Engineer: The target is a CYTH domain-containing protein from unclassified Candidatus Micrarchaeota, possibly just one domain of it: MREREERFLVAGFKAFESKILKRGYVARRLKSAVTDEYYSPAGEFWNPKKKSLRLRVYGKNAKIIFCERARGTADKTVLFEGKPGEARRLLKVLGLVKRFTVAKLETVVFTKGKTSFAVERVKGLGWTGEAELHGRGAGALKDLHALGVKTSREPLASLWLKRAAFTRRTGTEKSCRPRRP

The starting design is a 68-residue minibinder: MEDITLSELVKFAKKVLKRLGPDSAEKIAKDFLKNVFKEFGSDPFTSKELDEFLAELAELSEKISDDK

Backbone model:
């Protein structure tokens, strides 16, 4: 499935939410934790701006998702759906190694008519948002830009890695890795 | 331990290898062959599916070379 996402950071969630609600959006909060574990062959680093292979764990279910990116679009393919243990065994037998983990702690979906977008709280990074331009997010992008929100096509994993590298350099770390596994 | 059949494993491996460049595909295929013996405890290489998998790897390697 091809996607075109615009991504943004949210410095103050309460203030952001208030501005969005004033523009006629309705907020719906989802407290469903999602963990994305990123894998690559031993000895290889994969740049998330180009491609990634991730194990998404949500509740007792898992998906293995391959993503390839070019010119601001992402082509996502689900390679496996099942239980987390099954998924991890498949990755292990192929010699794929876990490189890092991105934990999404909660999601808020903002909707106005046929327009919608989501904001997620990411452990170690804060609140981040996304709008899907090939779907319900095109009108949302106009509203976000009118509020002065700057957006980019940078993948969440890339943003997370930049934060992890900065924190390690400055020593001002809150843990960027979930301690769940 | 959760059960994964050789057929399911080969099917997943094919999906991953199709999305890799030739160097990565060769590395993963080599690791796969080593790890299959460890995971299943016996030689599965007489299976029709494994033979087809090896033939597909050969075709994939040639196609990637011809692509540039």
């Amino acid at each position: 499935m091809r996607e075109r996402e615009e991504r943004f950071l949210v410095a103050g969630f309460k203030a952001f939410e208030s501005k969005i609600l004033k523009r006629g959006y309705v907020a719906r909060r989802l407290k469903s934790a999602v963990t994305d574990e990123y894998y690559s062959p031993a000895g290889e680093f994969w740049n998330p701006k180009k491609k990634s292979l991730r194990l998404r764990v949500y509740g007792k279910n898992a998906k293995i998702i391959f993503c390839e990116r070019a010119r601001g679009t992402a082509d996502k393919t689900v390679l496996f759906e099942g239980k987390p243990g099954e998924a991890r065994r498949l990755l292990k037998v192929l010699g794929l190694v876990k490189r890092f983990t991105v934990a999404k702690l909660e999601t808020v979906v903002f909707t106005k008519g046929k327009t919608s977008f989501a904001v997620e709280r990411v452990k170690g990074l804060g609140w981040t948002g996304e709008a899907e331009l090939h779907g319900r997010g095109a009108g949302a992008l106009k509203d976000l830009h009118a509020l002065g929100v700057k957006t980019s096509r940078e993948p969440l994993a890339s943003l997370w890695l930049k934060r992890a590298a900065f924190t390690r350099r400055t020593g001002t770390e809150k843990s960027c890795r979930p301690r769940r596994p | 331990m959760e059960d994964i059949t050789l057929s399911e494993l080969v099917k997943f491996a094919k999906k991953v290898l199709k999305r890799l460049g030739p160097d990565s595909a060769e590395k993963i295929a080599k690791d796969f062959l080593k790890n299959v013996f460890k995971e299943f405890g016996s030689d599965p290489f007489t299976s029709k599916e494994l033979d087809e998998f090896l033939a597909e790897l050969a075709e994939l390697s040639e196609k990637i070379s011809d692509d540039k």

Where does it sit?

Analyst: Its first two helices cover a hydrophobic patch formed by the target's helical Leu90, Val93 and Leu94 and strand residues Ile64, Phe66 and Leu79. Target Glu44, Thr77 and Arg89 offer polar partners. All structures and all verdicts on binding here are computed, not measured.

Engineer: Each trial mutates the incumbent, the best binder so far. What about Arg19→Met? The arginine, in helix 1, lies against target Phe66 and Thr77 and hydrogen-bonds to the latter.

Analyst: The model finds it about as likely to bind, so the incumbent stays. Methionine loses Thr77 but keeps target Phe66, which binder Leu20 now touches too, perhaps compensating.

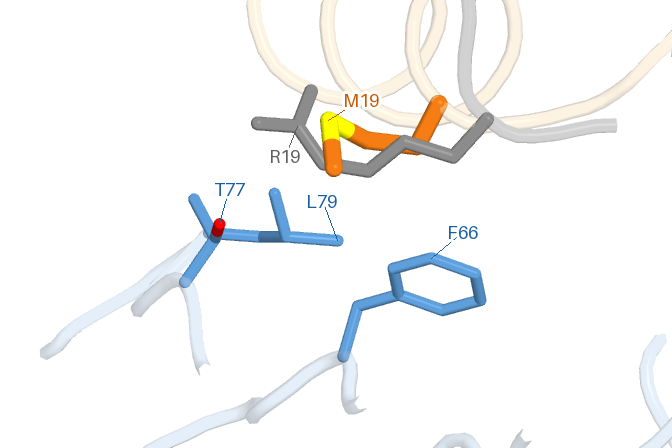
Arg19→Met by target Phe66, Thr77 and Leu79, with the old side chain gray, the new orange and the target blue. Only one of the repeated predictions is pictured each time, with dashes for its possible hydrogen bonds; the text counts only contacts that most of the models share.

Engineer: Glu2→Tyr + Glu39→Ile? Glu2, in the opening loop, touches target Lys83. Glu39, in helix 2, salt-bridges to target Arg89 and touches Val93.

Analyst: Predicted binding hardly moves, and neither is kept. Tyrosine only grazes target Arg89, and isoleucine Val93. Binder Arg19 gains a salt bridge to target Asp75, possibly offsetting the lost one.

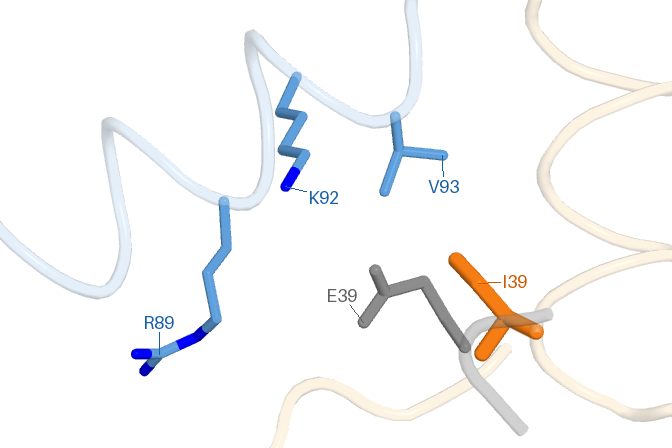
Glu39→Ile by target Arg89, Lys92 and Val93.

Engineer: And Glu39→Val alone, replacing that same partner of target Arg89?

Analyst: It is less likely to bind, by the model, and has no reliable placement. Isoleucine also lacked the salt bridge, so that loss may not be the whole cause; valine is also shorter and less suited to helices.

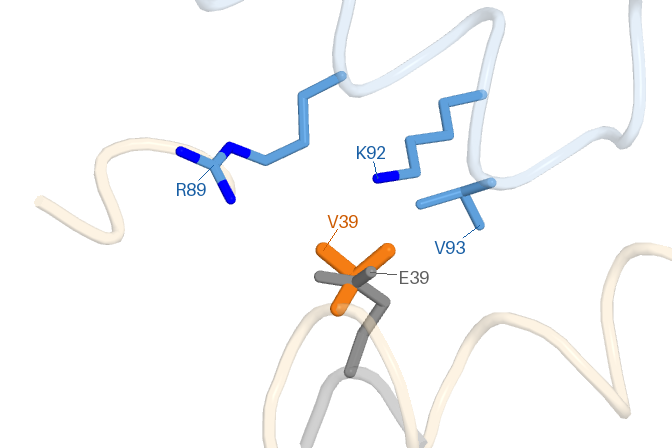
Glu39→Val by target Arg89, Lys92 and Val93.

Engineer: Leu9→Tyr + Lys15→Arg + Phe32→Met? In helix 1, Leu9 touches target Leu90 and Val93, and Lys15 hydrogen-bonds to target Leu79's backbone. Phe32, in helix 2, covers target Val93 and Leu94.

Analyst: The predicted chance of binding falls, and the pose is uncertain. Tyrosine may crowd the target helix, but any of the three could be responsible.

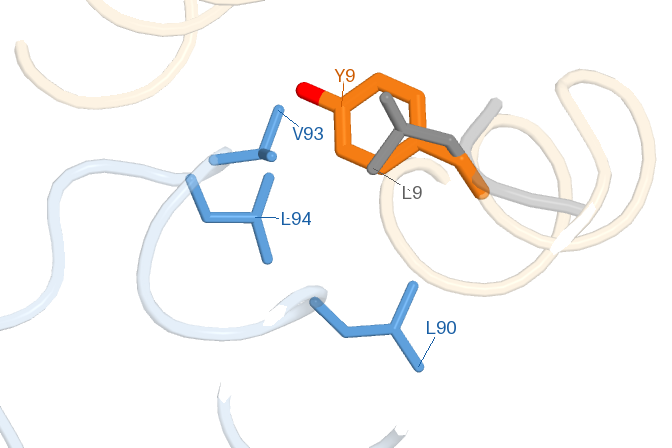
Leu9→Tyr by target Leu90, Val93 and Leu94.

Engineer: Phe32→Ile + Asn35→Ser + Glu39→Arg? All three helix 2 residues touch target Val93, and Asn35 hydrogen-bonds to its backbone.

Analyst: The model rates this less likely to bind and cannot place it firmly. The smaller side chains may cover less, and the arginine may repel target Arg89.

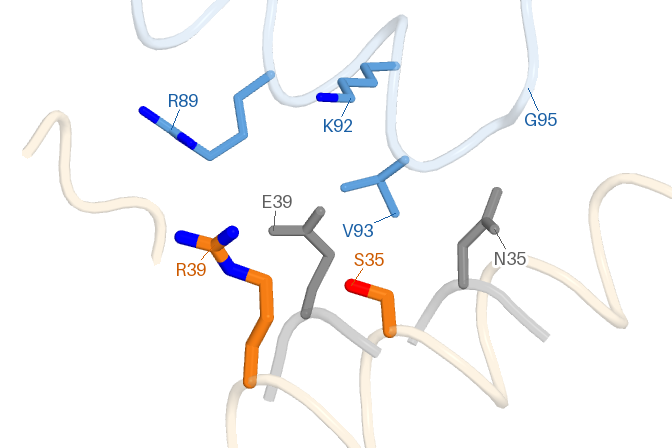
Glu39→Arg and Asn35→Ser by target Arg89, Lys92, Val93 and Gly95.

Engineer: Glu2→Asp + Ala13→Val + Ile28→Asp? Glu2 meets target Lys83. Ala13 in helix 1 and Ile28 in helix 2 touch target Leu94, and Ile28 also reaches Pro41.

Analyst: Binding is predicted to be less likely, with no dependable pose. A charge at 28, against nonpolar surface, is one suspect.

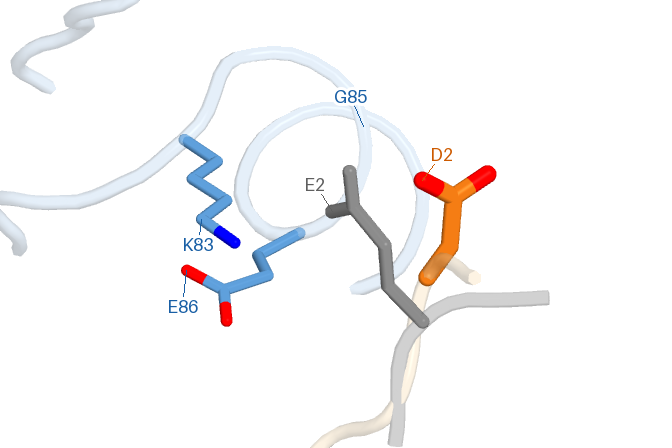
Glu2→Asp by target Lys83, Gly85 and Glu86.

Engineer: Phe12→Asp + Leu20→Glu? Phe12, in helix 1, sits among target Ile64, Leu79, Phe80, Leu90 and Leu94. Leu20, in the following loop, rests on target Trp46.

Analyst: This is far less likely to bind, by the model, which settles on no pose. Burying carboxylates in oily surroundings probably costs too much lost hydration.

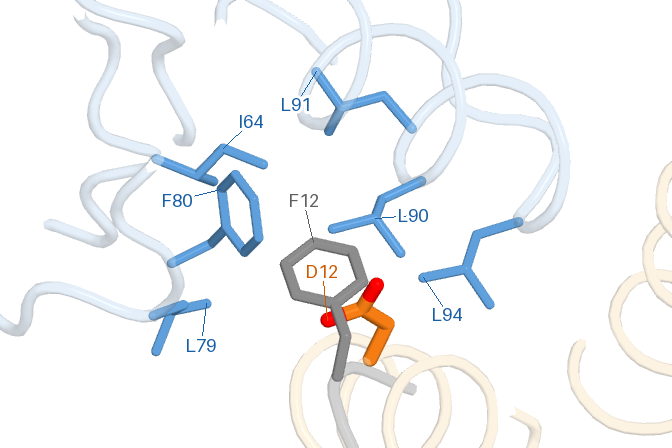
Phe12→Asp, laid onto the earlier design's pose, among target Ile64, Leu79, Phe80, Leu90 and Leu94.

Engineer: Asp31→Val? This helix 2 aspartate just brushes target Val93, Leu94 and Gly95.

Analyst: By the model it is more likely to bind, and it becomes the incumbent. Valine settles against target Leu94 and Gly95. Removing a charge there probably extends the hydrophobic contact.

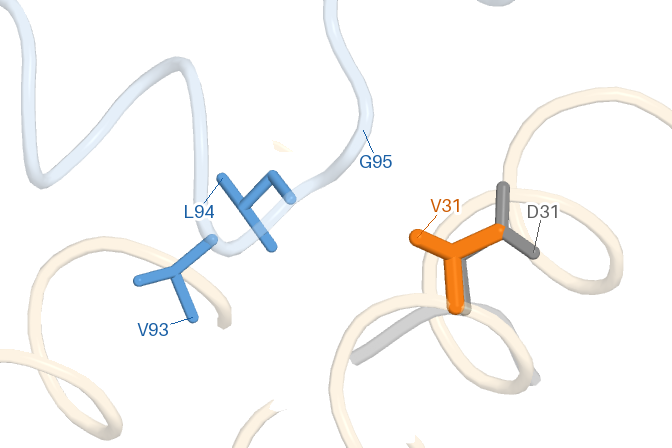
Asp31→Val by target Val93, Leu94 and Gly95.

Engineer: Arg19→Lys + Phe45→Glu? Arg19 now lies along target Phe66, Thr77 and Leu79. Phe45, in helix 3, has no lasting target contact.

Analyst: The predicted likelihood of binding rises, and both carry forward. Lysine keeps target Phe66 and restores the hydrogen bond to Thr77, while binder Glu45 stays off the target. Either could be helping.

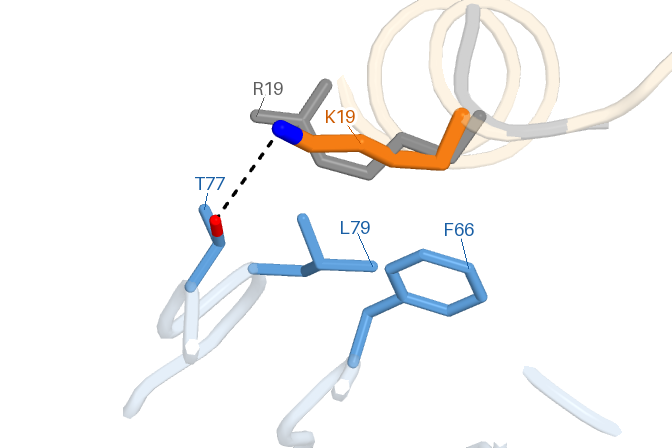
Arg19→Lys by target Phe66, Thr77 and Leu79.

Engineer: Ser7→Glu, at a helix 1 position off the interface?

Analyst: It is no more or less likely to bind in the model, and is dropped. Glutamate finds no steady partner either.

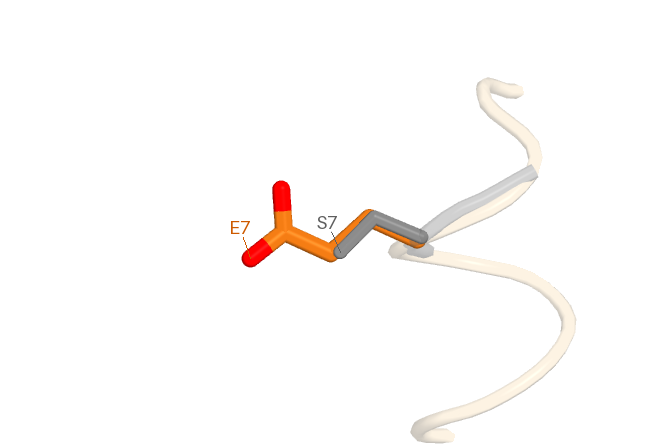
Ser7→Glu, with no target residue close enough to draw.

Engineer: Glu8→Gln + Leu9→Val + Phe12→Leu, all in helix 1? Glu8 skims target Leu90, Leu9 now touches only Val93, and Phe12 occupies the patch around Ile64.

Analyst: Together they make the design more likely to bind, by the model, giving a new incumbent. Leu12 keeps target Ile64, Leu79, Leu90 and Leu94 but releases Phe80, which binder Gln8 grazes. Val9 reaches target Leu90, Val93 and Leu94. Binder Ala13 gains target Leu94, while binder Val16 and Ile28 lose it. Smaller hydrophobes may let the helix seat differently, though credit cannot be divided.

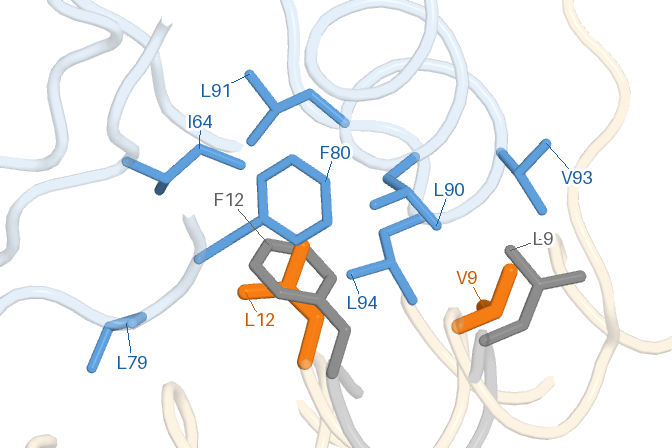
Phe12→Leu and Leu9→Val among target Ile64, Leu79, Leu90, Val93 and Leu94.

Engineer: Lys18→Arg + Ile28→Leu? Lys18, in helix 1, is free of the target, and Ile28 touches target Pro41.

Analyst: The prediction is about level, so the incumbent holds. Arg18 remains free, and Leu28 adds target Leu94, Gly95 and Leu96. Binder Val9 and Ala13 lose target Leu94, so contact may simply be redistributed.

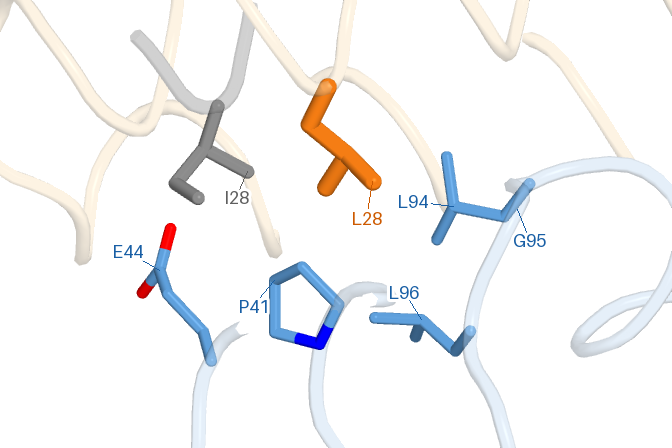
Ile28→Leu by target Pro41, Glu44, Leu94, Gly95 and Leu96.

Engineer: Gly21→Asp + Ile28→Leu + Glu56→Asp? Of these, Ile28 touches the target, at Pro41; loop Gly21 and helix 3's Glu56 do not.

Analyst: It comes out about equally likely to bind in the model, and none is kept. Leu28 makes the same trade, Asp56 stays away, and Asp21 approaches the like charge of target Glu44.

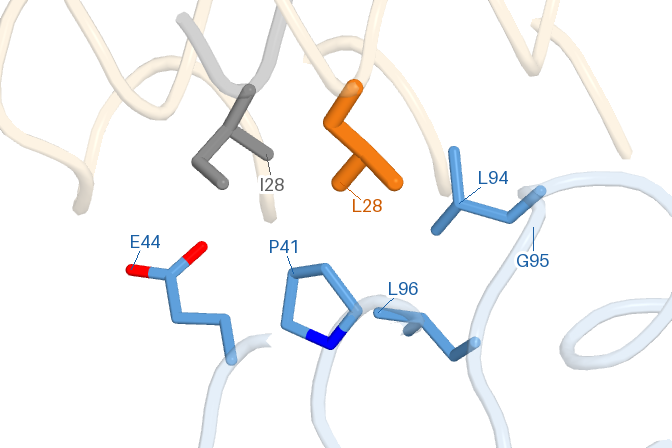
Ile28→Leu beside target Pro41, Leu94, Gly95 and Leu96.

Engineer: Lys27→Arg + Ser61→Ile? Lys27, in helix 2, scarcely reaches target Glu44, and Ser61, in helix 3, is off the interface.

Analyst: This pair is more likely to bind, by the model, and takes over as incumbent. Arg27 salt-bridges to target Glu44, plausibly through its longer reach. Ile61 makes no steady contact, but an indirect contribution remains possible.

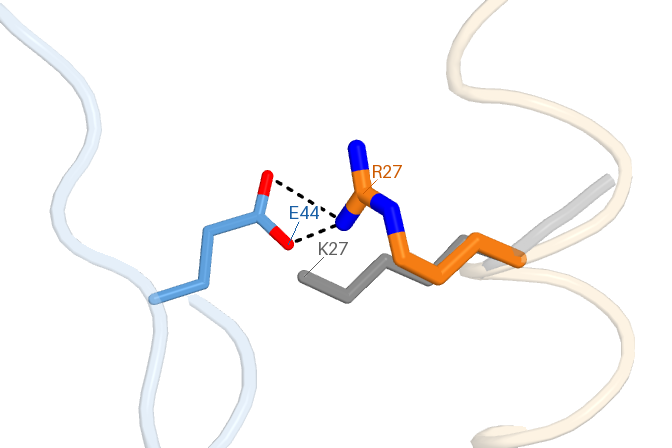
Lys27→Arg by target Glu44.

Engineer: Asp3→Pro? In the opening loop, the aspartate brushes target Glu86.

Analyst: Predicted binding is essentially unchanged, and the incumbent stands. Proline's contact is equally faint, so the charge probably matters little.

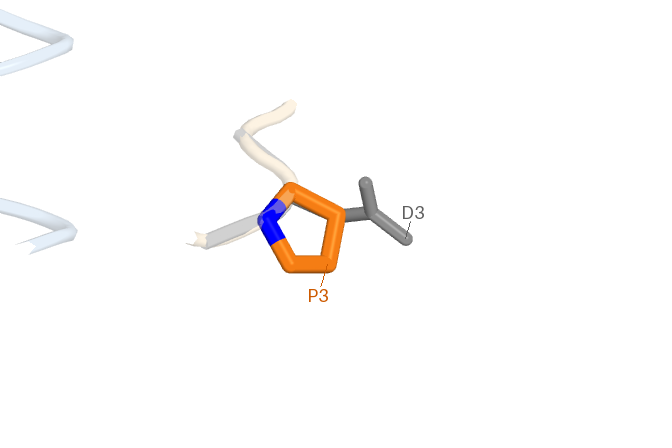
Asp3→Pro, with no target residue close enough to draw.

Engineer: Gly21→Asp by itself, at that contact-free loop position?

Analyst: The model sees little difference, so glycine stays. Aspartate only skims target Lys51, with no salt bridge.

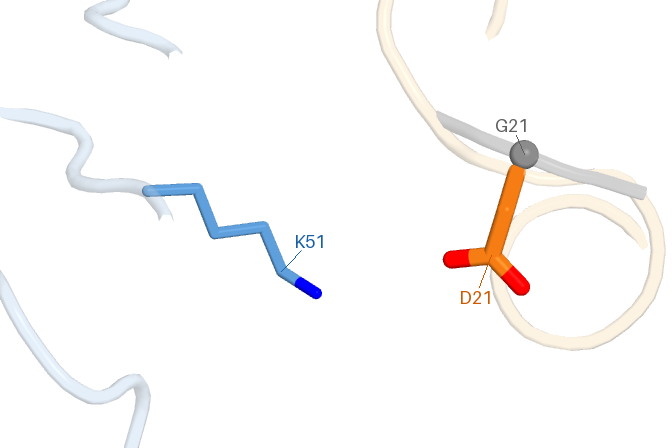
Gly21→Asp by target Lys51.

Engineer: Met1→Asp? The terminal methionine has no stable target contact.

Analyst: It is about as likely to bind, by the model, and is not adopted. Aspartate presumably faces solvent too.

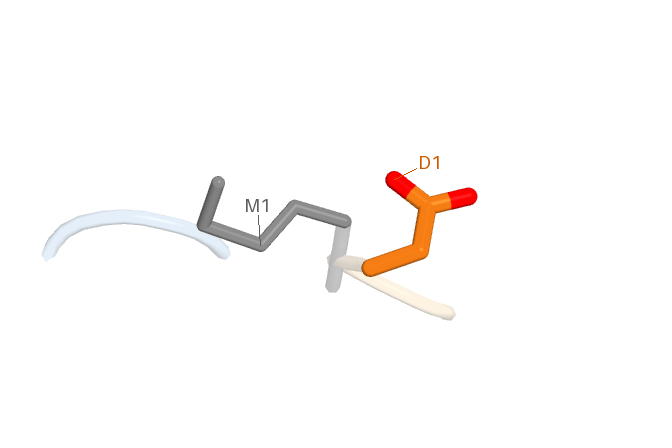
Met1→Asp, with no target residue close enough to draw.

Engineer: Leu12→Ala + Lys19→Ile? Leu12 spans target Ile64, Leu79, Leu90 and Leu94; Lys19 lies on target Phe66 and hydrogen-bonds to Thr77.

Analyst: The model makes it far less likely to bind. Ala12 retains only target Leu90, and binder Val9 and Ala13 lose target Leu94. Ile19 touches target Phe66 and Leu79 but loses the hydrogen bond. Since methionine at 19 lost it harmlessly, a cavity at 12 seems the likelier cause.

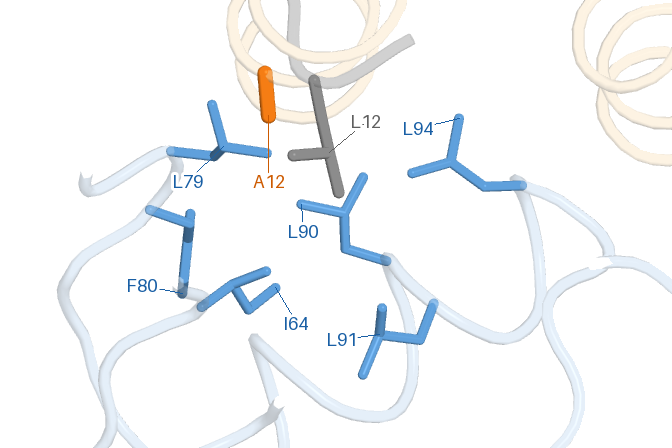
Leu12→Ala among target Ile64, Leu79, Phe80, Leu90 and Leu94.

Engineer: Which design is best overall?

Analyst: The one carrying Glu8→Gln + Leu9→Val + Phe12→Leu + Arg19→Lys + Lys27→Arg + Asp31→Val + Phe45→Glu + Ser61→Ile. By the model it is far more likely to bind than the start, with a confidently predicted interface: MEDITLSQVVKLAKKVLKKLGPDSAERIAKVFLKNVFKEFGSDPETSKELDEFLAELAELIEKISDDK

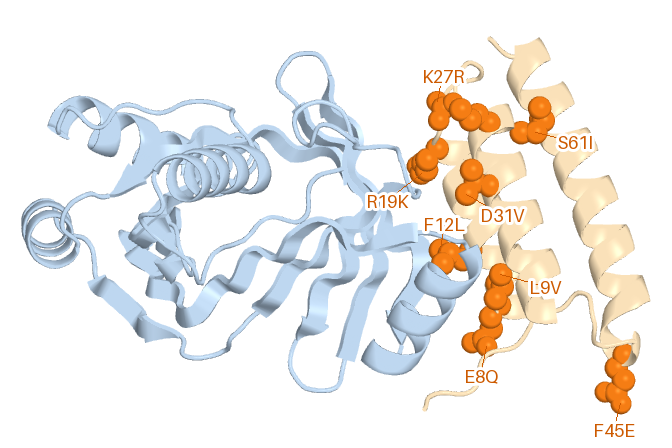
The final complex, with the target pale blue, the binder pale orange and side chains that differ from the start as orange spheres.

Engineer: So what does this target want?

Analyst: The predictions favor hydrophobic coverage of target Ile64, Leu79, Leu90, Val93 and Leu94, with valine at binder position 9, leucine at 12 and Phe32 alongside. Valine at 31 is the one gain traced to a single mutation. Nearby, binder Leu20 covers target Trp46, and either isoleucine or leucine at 28 suits target Pro41.

Around that core, they favor long polar side chains: binder Lys15 to target Leu79's backbone, Lys19 to target Thr77, Arg27 to target Glu44 and Glu39 to target Arg89. Binder positions 1, 3, 7 and 21 appear tolerant.

They argue against valine at 39 and, on evidence from combined mutations only, against acids at 12, 20 or 28, alanine at 12, tyrosine at 9 and a positive charge facing target Arg89.